# Mutating a nanobody against a YraN family protein

The target is a YraN family protein from Senegalimassilia: MVGIDTQHEAEGIAARFLTRHGYEIIARRWRCPSGTADIIARDSEELVFAGVAASRKAHPAARPVDSEKRARLESVAAAFTSRYDAECIPFRFDVVSVVIYDGSDRAMIRHHINALG

The starting binder is a nanobody (VHH): EVQLVESGGGLVQPGGSLRLSCAASGGTSSTNIMGWFRQAPGKEREFVAAINTGSGNTAYADSVKGRFTISADNSKNTAYLQMNSLKPEDTAVYYCAKRVSGFTYDWGQGTLVTVSS

Structure prediction before any mutation:
Amino acid sequence: MVGIDTQHEAEGIAARFLTRHGYEIIARRWRCPSGTADIIARDSEELVFAGVAASRKAHPAARPVDSEKRARLESVAAAFTSRYDAECIPFRFDVVSVVIYDGSDRAMIRHHINALG
Amino acid sequence: EVQLVESGGGLVQPGGSLRLSCAASGGTSSTNIMGWFRQAPGKEREFVAAINTGSGNTAYADSVKGRFTISADNSKNTAYLQMNSLKPEDTAVYYCAKRVSGFTYDWGQGTLVTVSS
């Protein structure tokens, strides 16, 4: 529900946050016919598909993932892993919630590991 | 639902070897990805190895690279894990897994491997 500039800013913040916490960023805004993965990263031995939930209000909780969104995310993960010969690597879905405050370089970040499981 | 039956676990001395087998039967709507996870007492289940039985591509956890080898015999719908140079740290229940979809696996009942002097 935020503008694309805010979403892209939040994605940059989330990627830097993940990098600082030891994740390797593999791709950003990876597109396929089934949809887009905001961030694809590696957590040691697991691929992490991270959705970025951006807000300019104090909105700490990520929305629940319904069955239709889950199916779309599974299709995007299948497409990525097939294209890059990574089907054997286990993968999960995380959510990174980012609240961006006007007039500040600071953001509030929450990392919800394994949001589908 | 895919049925997975593990065998080959047991007690072995450090430096020894074991070969685990996992026979798959039944089920529909599954991928070609078969693999092994393990769970030591008090720890979370962790990835060990996987194979794409169609392409032959493999992946291994860093802790087992060079010591464990995964293979498959498609005529028997069976995956194998050859475990060499076993260490006490390899002691765990080993679970065969087959990926049904992107984020979902079917699991075997597990086979215990104990590495002890």
């Amino acid at each position: 529900m935020v503008g694309i500039d805010t979403q892209h800013e939040a994605e940059g913040i989330a990627a830097r946050f993940l990098t600082r916490h030891g994740y390797e960023i593999i791709a950003r805004r990876w597109r396929c016919p089934s949809g887009t993965a905001d961030i694809i990263a590696r957590d040691s031995e697991e691929l992490v598909f991270a959705g970025v939930a951006a807000s300019r209000k104090a909105h700490p909780a990520a929305r629940p993932v319904d069955s239709e969104k889950r199916a779309r995310l599974e299709s995007v993960a299948a497409a990525f892993t097939s294209r890059y010969d990574a089907e054997c690597i286990p993968f999960r879905f995380d959510v990174v919630s980012v609240v961006i405050y006007d007039g500040s370089d600071r953001a509030m970040i929450r990392h919800h590991i394994n949001a589908l499981g | 639902e895919v049925q997975l039956v593990e065998s080959g676990g047991g007690l072995v001395q450090p430096g020894g070897s074991l070969r685990l087998s996992c026979a798959a039967s039944g089920g529909t709507s599954s991928t070609n990805i078969m693999g092994w996870f393990r769970q030591a007492p008090g720890k979370e289940r962790e990835f060990v190895a996987a194979i794409n039985t169609g392409s032959g591509n493999t992946a291994y956890a860093d802790s087992v690279k060079g010591r464990f080898t995964i293979s498959a015999d498609n005529s028997k719908n069976t995956a194998y894990l050859q475990m060499n140079s076993l260490k006490p740290e390899d002691t765990a229940v080993y679970y065969c897994a087959k990926r049904v979809s992107g984020f979902t696996y079917d699991w075997g009942q597990g086979t215990l491997v104990t590495v002890s002097s």

Residues are numbered sequentially along each chain, without an antibody numbering scheme. The site spans a target loop running from Asp85 to Pro90, the strand that follows from Phe91 to Phe93, and a neighbouring helix bearing Glu74.

At the start, the binder's CDR1 and CDR2 loops meet target Glu87 and Cys88, while its framework lies against target Pro90 and Glu45. Its CDR3 hydrogen-bonds to the target loop and reaches the strand and helix. Every structure and binding outcome here comes from computation rather than experiment.

Each variant is made from the current lead, the best design so far, beginning with the starting nanobody.

## 1. Aspartate in place of Asn57

Binder Asn57, in CDR2, grazes target Asp85, Glu87 and Cys88. Following the mutation to aspartate, the complex is predicted to be less stable, so the lead is unchanged.

The variant has no reliably modelled position on the target. Aspartate keeps roughly the shape of asparagine but adds a negative charge, which the nearby acidic target residues probably repel.

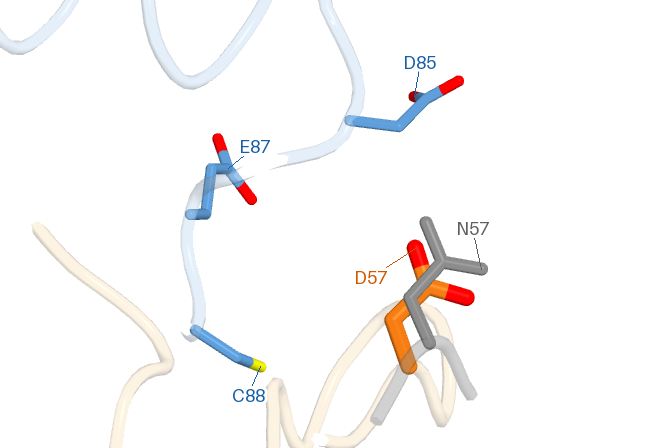
Aspartate (orange) in place of binder Asn57 (gray), with target Asp85, Glu87 and Cys88 in blue. Here and below, any dashes link polar atoms that lie close in one sampled model; only those that persist from model to model count as bonds in the text.

## 2. Tryptophan in place of Ile51

Binder Ile51, also in CDR2, makes only marginal contact with target Cys88. With tryptophan here, interaction with the target is predicted to be disfavoured, and isoleucine stays.

No dependable arrangement of the complex emerges. This position usually faces the nanobody's interior, where a bulky ring system could distort the base of CDR2.

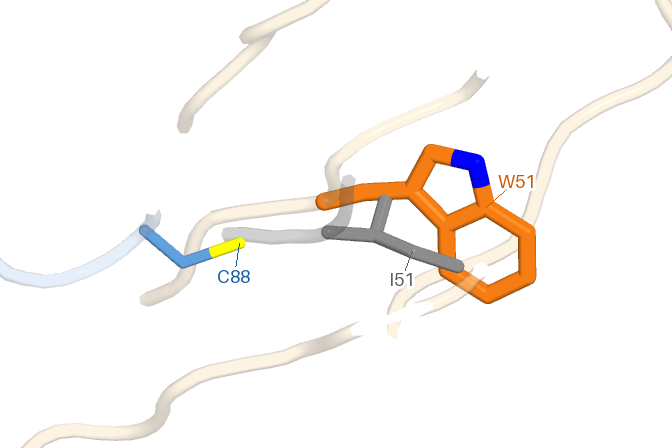
Tryptophan in place of binder Ile51, with target Cys88.

## 3. Glutamate in place of Ala50

Ala50 of the binder's CDR2 rests against target Cys88. Predicted binding strength for the glutamate variant is far lower than for the current lead, and the mutation is dropped.

The binder cannot be placed with confidence. A methyl group lets the target loop come close, whereas glutamate likely crowds it and brings negative charge toward an already acidic stretch.

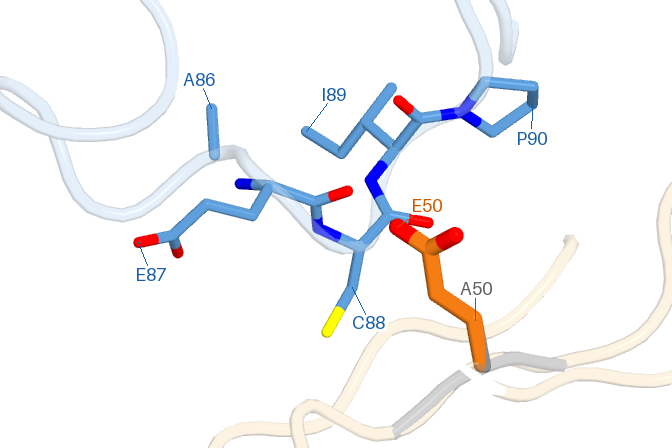
Glutamate in place of binder Ala50, overlaid on the earlier design's pose, with target Ala86, Glu87, Cys88, Ile89 and Pro90.

## 4. Leucine in place of Asn52

Binder Asn52, in CDR2, lightly brushes target Glu87 and Cys88. Leucine in its place is expected to weaken binding greatly, so asparagine is kept.

The resulting geometry is uncertain. Leucine is similar in size but its side chain cannot donate a hydrogen bond, which may make it a poor neighbour for the carboxylate of target Glu87.

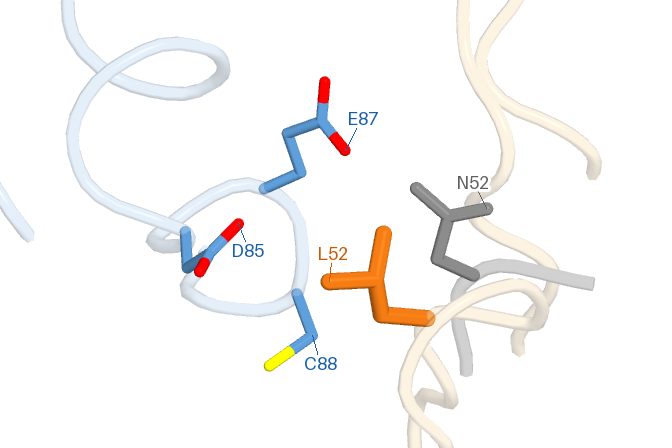
Leucine in place of binder Asn52, with target Asp85, Glu87 and Cys88.

## 5. Asparagine in place of Ile33

Ile33, in the binder's CDR1, leans on target Glu87. Built from the current lead, the asparagine variant is predicted to be much the weaker binder and is set aside.

It finds no convincing fit. Although an amide might seem a good partner for glutamate, the nonpolar stem of that target side chain may be better served by a hydrophobic neighbour.

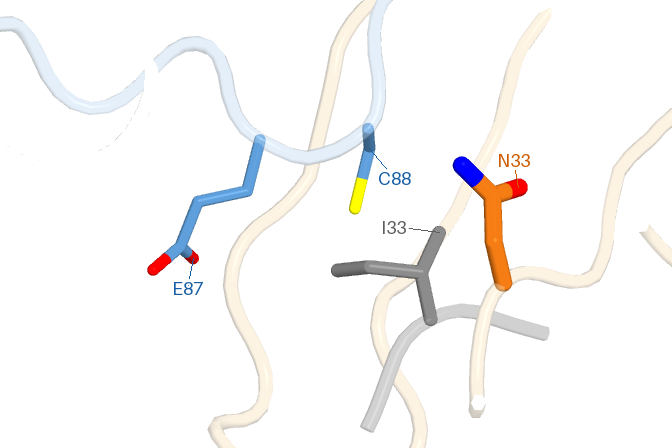
Asparagine in place of binder Ile33, with target Glu87 and Cys88.

## 6. Threonine in place of Ala59

Binder Ala59, in CDR2, sits against target Cys88. Given threonine here, the variant is expected to fall far short of the current lead in binding, so the starting design remains.

Its contacts cannot be read reliably. As at binder position 50, space beside the target cysteine seems limited, and even a modest branched side chain may be too much.

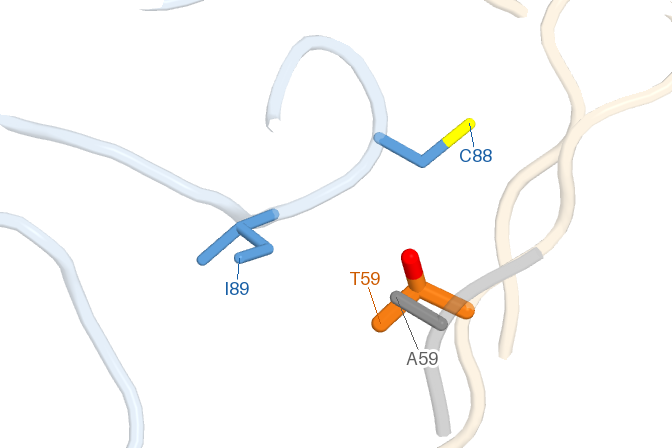
Threonine in place of binder Ala59, with target Cys88 and Ile89.

## 7. Tryptophan in place of Gly102

Gly102, in the binder's CDR3, scarcely reaches target Phe91. Following the mutation to tryptophan, the complex is predicted to be far more stable, and this variant becomes the current lead.

Trp102 lies against Ala77, Ala78 and Thr81 of the target helix, as well as target Glu87 and Phe91, and makes a backbone hydrogen bond to target Glu74. Elsewhere, binder Ser101 gains a hydrogen bond to that glutamate, binder Phe37 meets target Pro90, and binder Phe103 reaches target Phe49. The helix's small side chains probably leave room for a broad ring, which covers surface that glycine cannot.

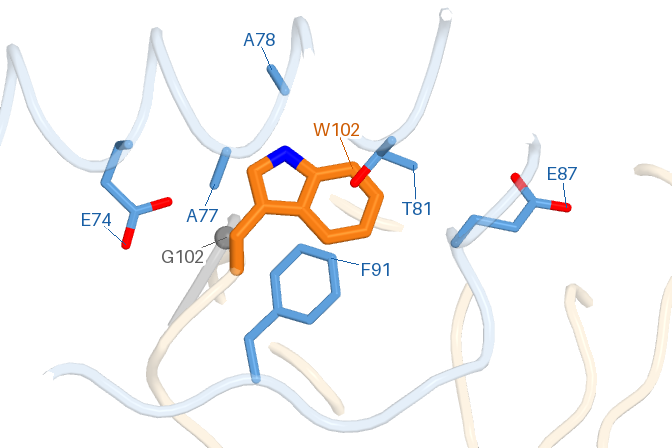
Tryptophan in place of binder Gly102, with target Glu74, Ala77, Ala78, Thr81, Glu87 and Phe91.

## 8. Proline in place of Tyr105

Binder Tyr105, late in CDR3, has a glancing contact with target Pro90. With proline here, interaction is predicted to be strongly disfavoured, and tyrosine stays.

No trustworthy complex results, and so light a contact does not explain the loss. Tyrosine may support the shape of CDR3, while proline both removes the aromatic ring and constrains the backbone.

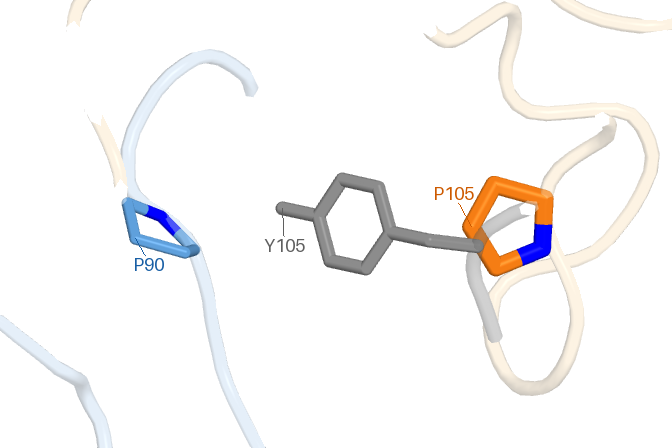
Proline in place of binder Tyr105, with target Pro90.

## 9. Phenylalanine in place of Trp102

Binder Trp102 bridges the target helix and target Glu87 and Phe91. Computed binding strength for the phenylalanine variant is far lower than for the current lead, which keeps tryptophan.

Phe102 contacts target Glu74, Ala78 and Phe91, but loses Ala77, Thr81, Glu87 and the backbone hydrogen bond. Binder Arg99 regains contact with target Phe91, yet binder Asn57 and Ser101 lose hydrogen bonds and binder Phe103 leaves target Leu73. An aromatic ring alone appears insufficient: the reach of tryptophan's larger indole probably matters.

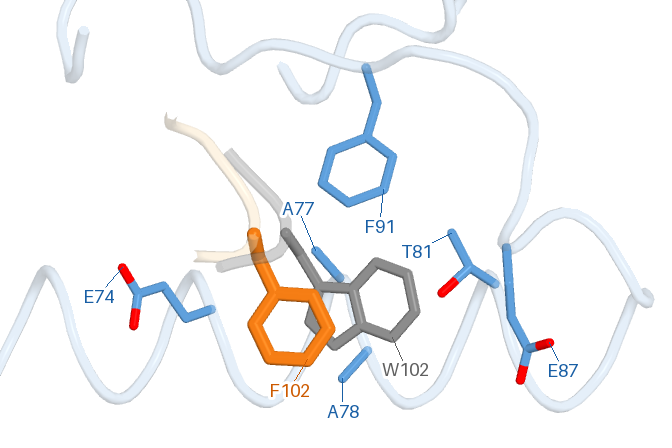
Phenylalanine in place of binder Trp102, with target Glu74, Ala77, Ala78, Thr81, Glu87 and Phe91.

## 10. Mutations at positions 101, 103 and 104

This CDR3 variant has asparagine in place of Ser101, leucine in place of Phe103 and serine in place of Thr104. In the lead, Ser101 hydrogen-bonds to target Glu74 and Thr104 skims target Arg70. Phe103 nestles among target Phe49, Leu73, Glu74, Ala77, Phe91, Arg92, Phe93 and Leu116, with a backbone hydrogen bond to Glu74. Together, the mutations are expected to weaken binding greatly, and none is kept.

Leu103 contacts only target Arg70, Glu74 and Phe93, while Asn101 and Ser104 make no lasting contact. Binder Phe37 also loses target Pro90, and binder Asn52 and Ser55 lose target Glu87. Poorer filling of the largely hydrophobic pocket is a plausible cause, but the mutations' effects cannot be separated.

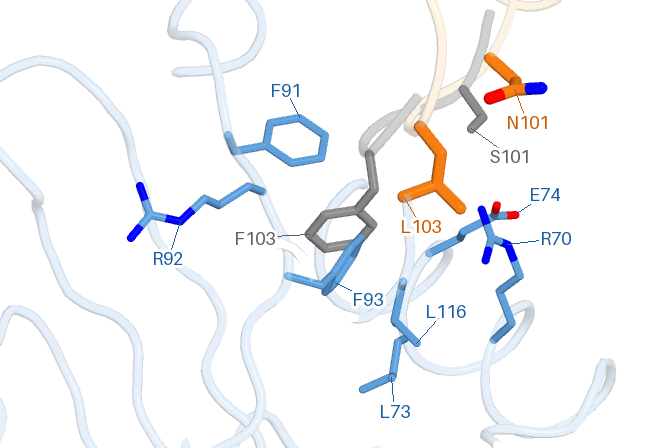
Leucine in place of binder Phe103 and asparagine in place of Ser101, with target Arg70, Leu73, Glu74, Phe91, Arg92, Phe93 and Leu116.

## 11. Leucine in place of Arg99

Binder Arg99, in CDR3, hydrogen-bonds to the backbone of target Glu87 and Ile89. Made from the current lead, the leucine variant is modelled as much the weaker binder and is discarded.

Leu99 merely brushes target Phe91. Hydrogen bonds also disappear from binder Ser55, Asp62 and Trp102 to target Glu87, Glu45 and Glu74, respectively. Arginine's grip on backbone carbonyls, which leucine cannot reproduce, may keep the wider interface aligned.

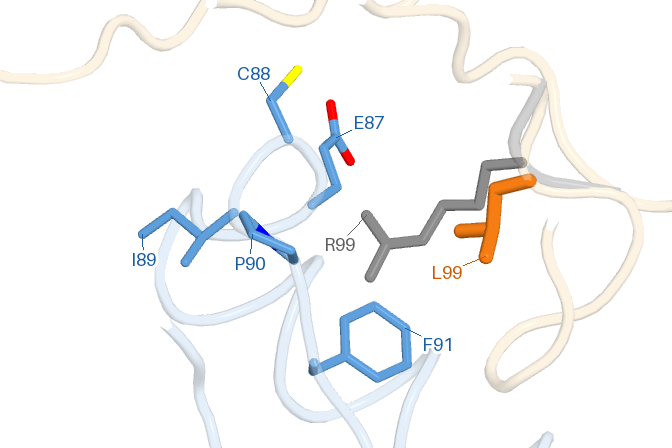
Leucine in place of binder Arg99, with target Glu87, Cys88, Ile89, Pro90 and Phe91.

## 12. Serine in place of Arg99

The same binder arginine, bonded to the target loop's backbone, now becomes a small polar residue. Given serine, the variant is expected to fall far short of the current lead in binding, so arginine remains.

The complex has no well-defined arrangement. Serine can donate a hydrogen bond, but is probably too short to span the distance that arginine covers.

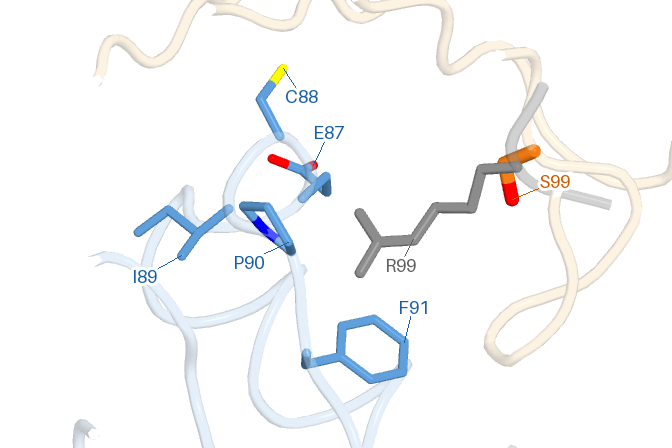
Serine in place of binder Arg99, with target Glu87, Cys88, Ile89, Pro90 and Phe91.

## 13. Aspartate in place of Tyr105

Binder Tyr105 lies just within reach of target Pro90. Following the mutation to aspartate, the complex is predicted to be far less stable, and the lead stands.

Again the binder's placement is unreliable. Since proline and aspartate are so different, their shared result suggests that losing tyrosine itself matters, perhaps for the conformation of CDR3.

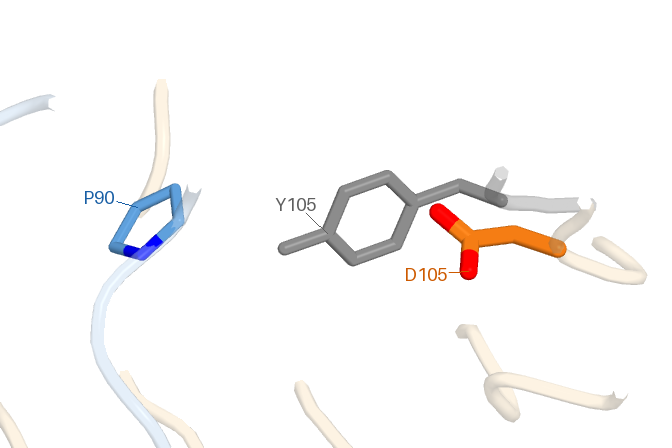
Aspartate in place of binder Tyr105, with target Pro90.

## 14. Threonine in place of Ser101

Binder Ser101, in CDR3, hydrogen-bonds to Glu74 on the target helix. With threonine here, interaction is predicted to be favoured, and the variant becomes the current lead, with Trp102 retained.

Thr101 keeps the hydrogen bond and also presses against target Glu74. Its extra methyl group likely adds packing without sacrificing the hydroxyl that suits a carboxylate.

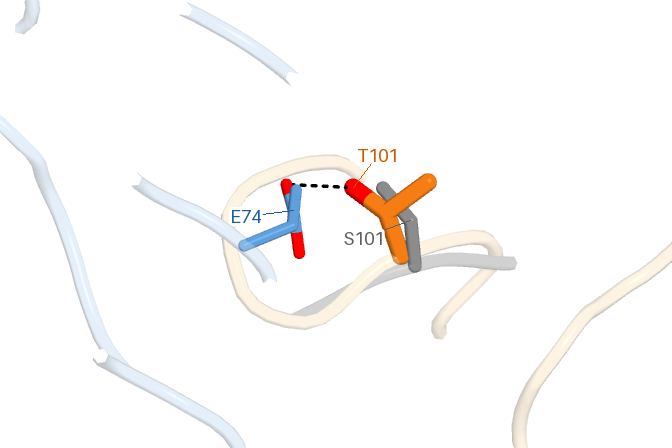
Threonine in place of binder Ser101, with target Glu74.

## 15. Mutations at positions 99, 103 and 104

Here the binder has asparagine in place of Arg99, glycine in place of Phe103 and leucine in place of Thr104. In the lead, these residues respectively bond to the target loop's backbone, fill the pocket between helix and strand, and graze target Arg70. Predicted binding strength is far lower than for the current lead, and the set is rejected.

No credible binding geometry emerges. Shortening residue 99 and removing the ring at 103 probably both cost contacts, though neither effect is isolated here.

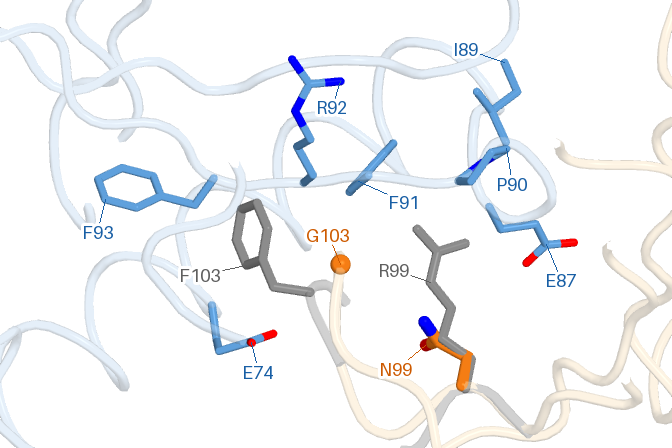
Glycine in place of binder Phe103 and asparagine in place of Arg99, overlaid on the earlier design's pose, with target Glu74, Glu87, Ile89, Pro90, Phe91, Arg92 and Phe93.

## 16. Mutations at positions 33, 51 and 104

This variant has valine in place of Ile33, methionine in place of Ile51 and serine in place of Thr104, one in each CDR. Ile33 rests on target Glu87, while Ile51 and Thr104 lightly touch target Cys88 and Arg70, respectively. The combination is expected to improve binding, and all three mutations enter the current lead.

The new residues make essentially the same contacts, leaving the gain unexplained, and no single mutation can take credit. Each does preserve the hydrophobic or polar character of its position with little change in size.

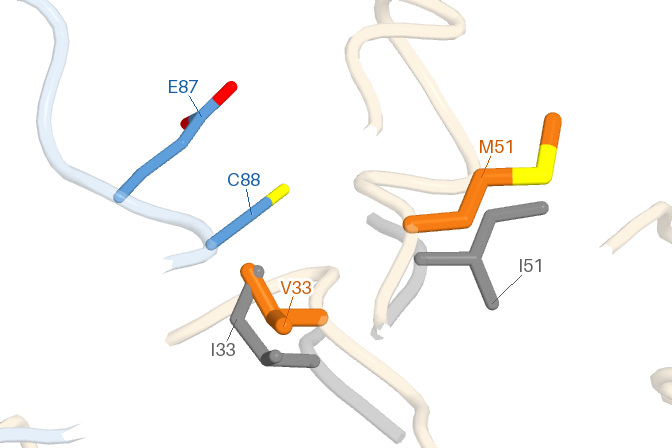
Valine in place of binder Ile33 and methionine in place of Ile51, with target Glu87 and Cys88.

## 17. Phenylalanine in place of Thr58

Binder Thr58, in CDR2, makes faint contact with target Cys88. Built from the current lead, the phenylalanine variant is predicted to bind neither appreciably more strongly nor more weakly, so threonine stays.

Phe58 touches the cysteine just as faintly. Its side chain probably points away from the target, where added bulk matters little.

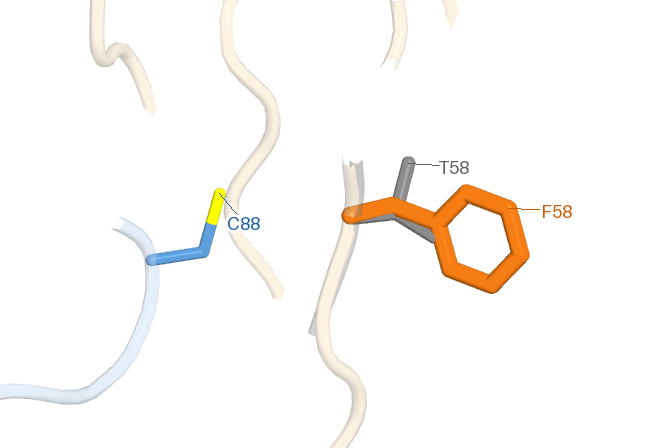
Phenylalanine in place of binder Thr58, with target Cys88.

## The final design and what the target wants

The best design overall is variant 16: EVQLVESGGGLVQPGGSLRLSCAASGGTSSTNVMGWFRQAPGKEREFVAAMNTGSGNTAYADSVKGRFTISADNSKNTAYLQMNSLKPEDTAVYYCAKRVTWFSYDWGQGTLVTVSS

It differs from the start by Val33, Met51, Thr101, Trp102 and Ser104. It is predicted to bind far better than the starting nanobody, and its interface is modelled with confidence.

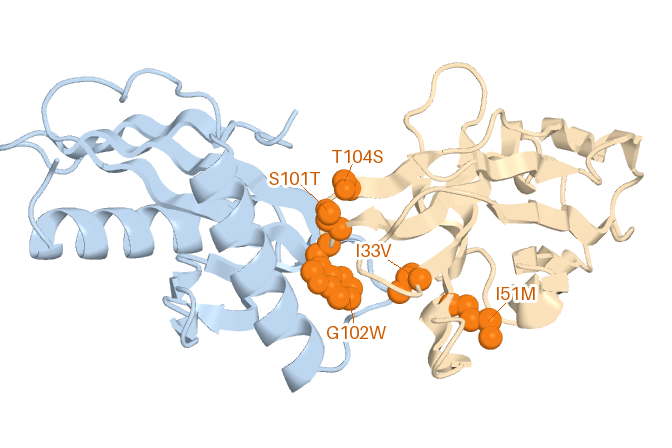
The final complex, with the target in pale blue, the binder in pale orange and the side chains that differ from the start as orange spheres.

The predictions favour a CDR3 that combines large aromatic rings with well-placed hydrogen bonds. Binder Trp102 spans the target's helix, loop and strand, where phenylalanine is a poor substitute, and binder Phe103 fills the adjoining pocket, although it is only ever mutated alongside other residues. Position 99 favours arginine's long reach to the backbone of target Glu87 and Ile89, and position 101 favours threonine against target Glu74.

Around the target loop, the predictions favour small binder residues, Ala50 and Ala59, beside target Cys88, and a branched hydrophobic residue at binder position 33 against target Glu87. Neutral polar binder residues Asn52, Ser55 and Asn57 hydrogen-bond to that glutamate, with Asn57 also reaching target Asp85. Framework Phe37 and Phe47 cover target Pro90.

On the binder, the predictions argue against negative charge near this acidic loop, extra bulk at 50 or 59, a large ring at 51, and swapping polar and hydrophobic character at 33 or 52. They also favour keeping Tyr105, however little of the target it touches.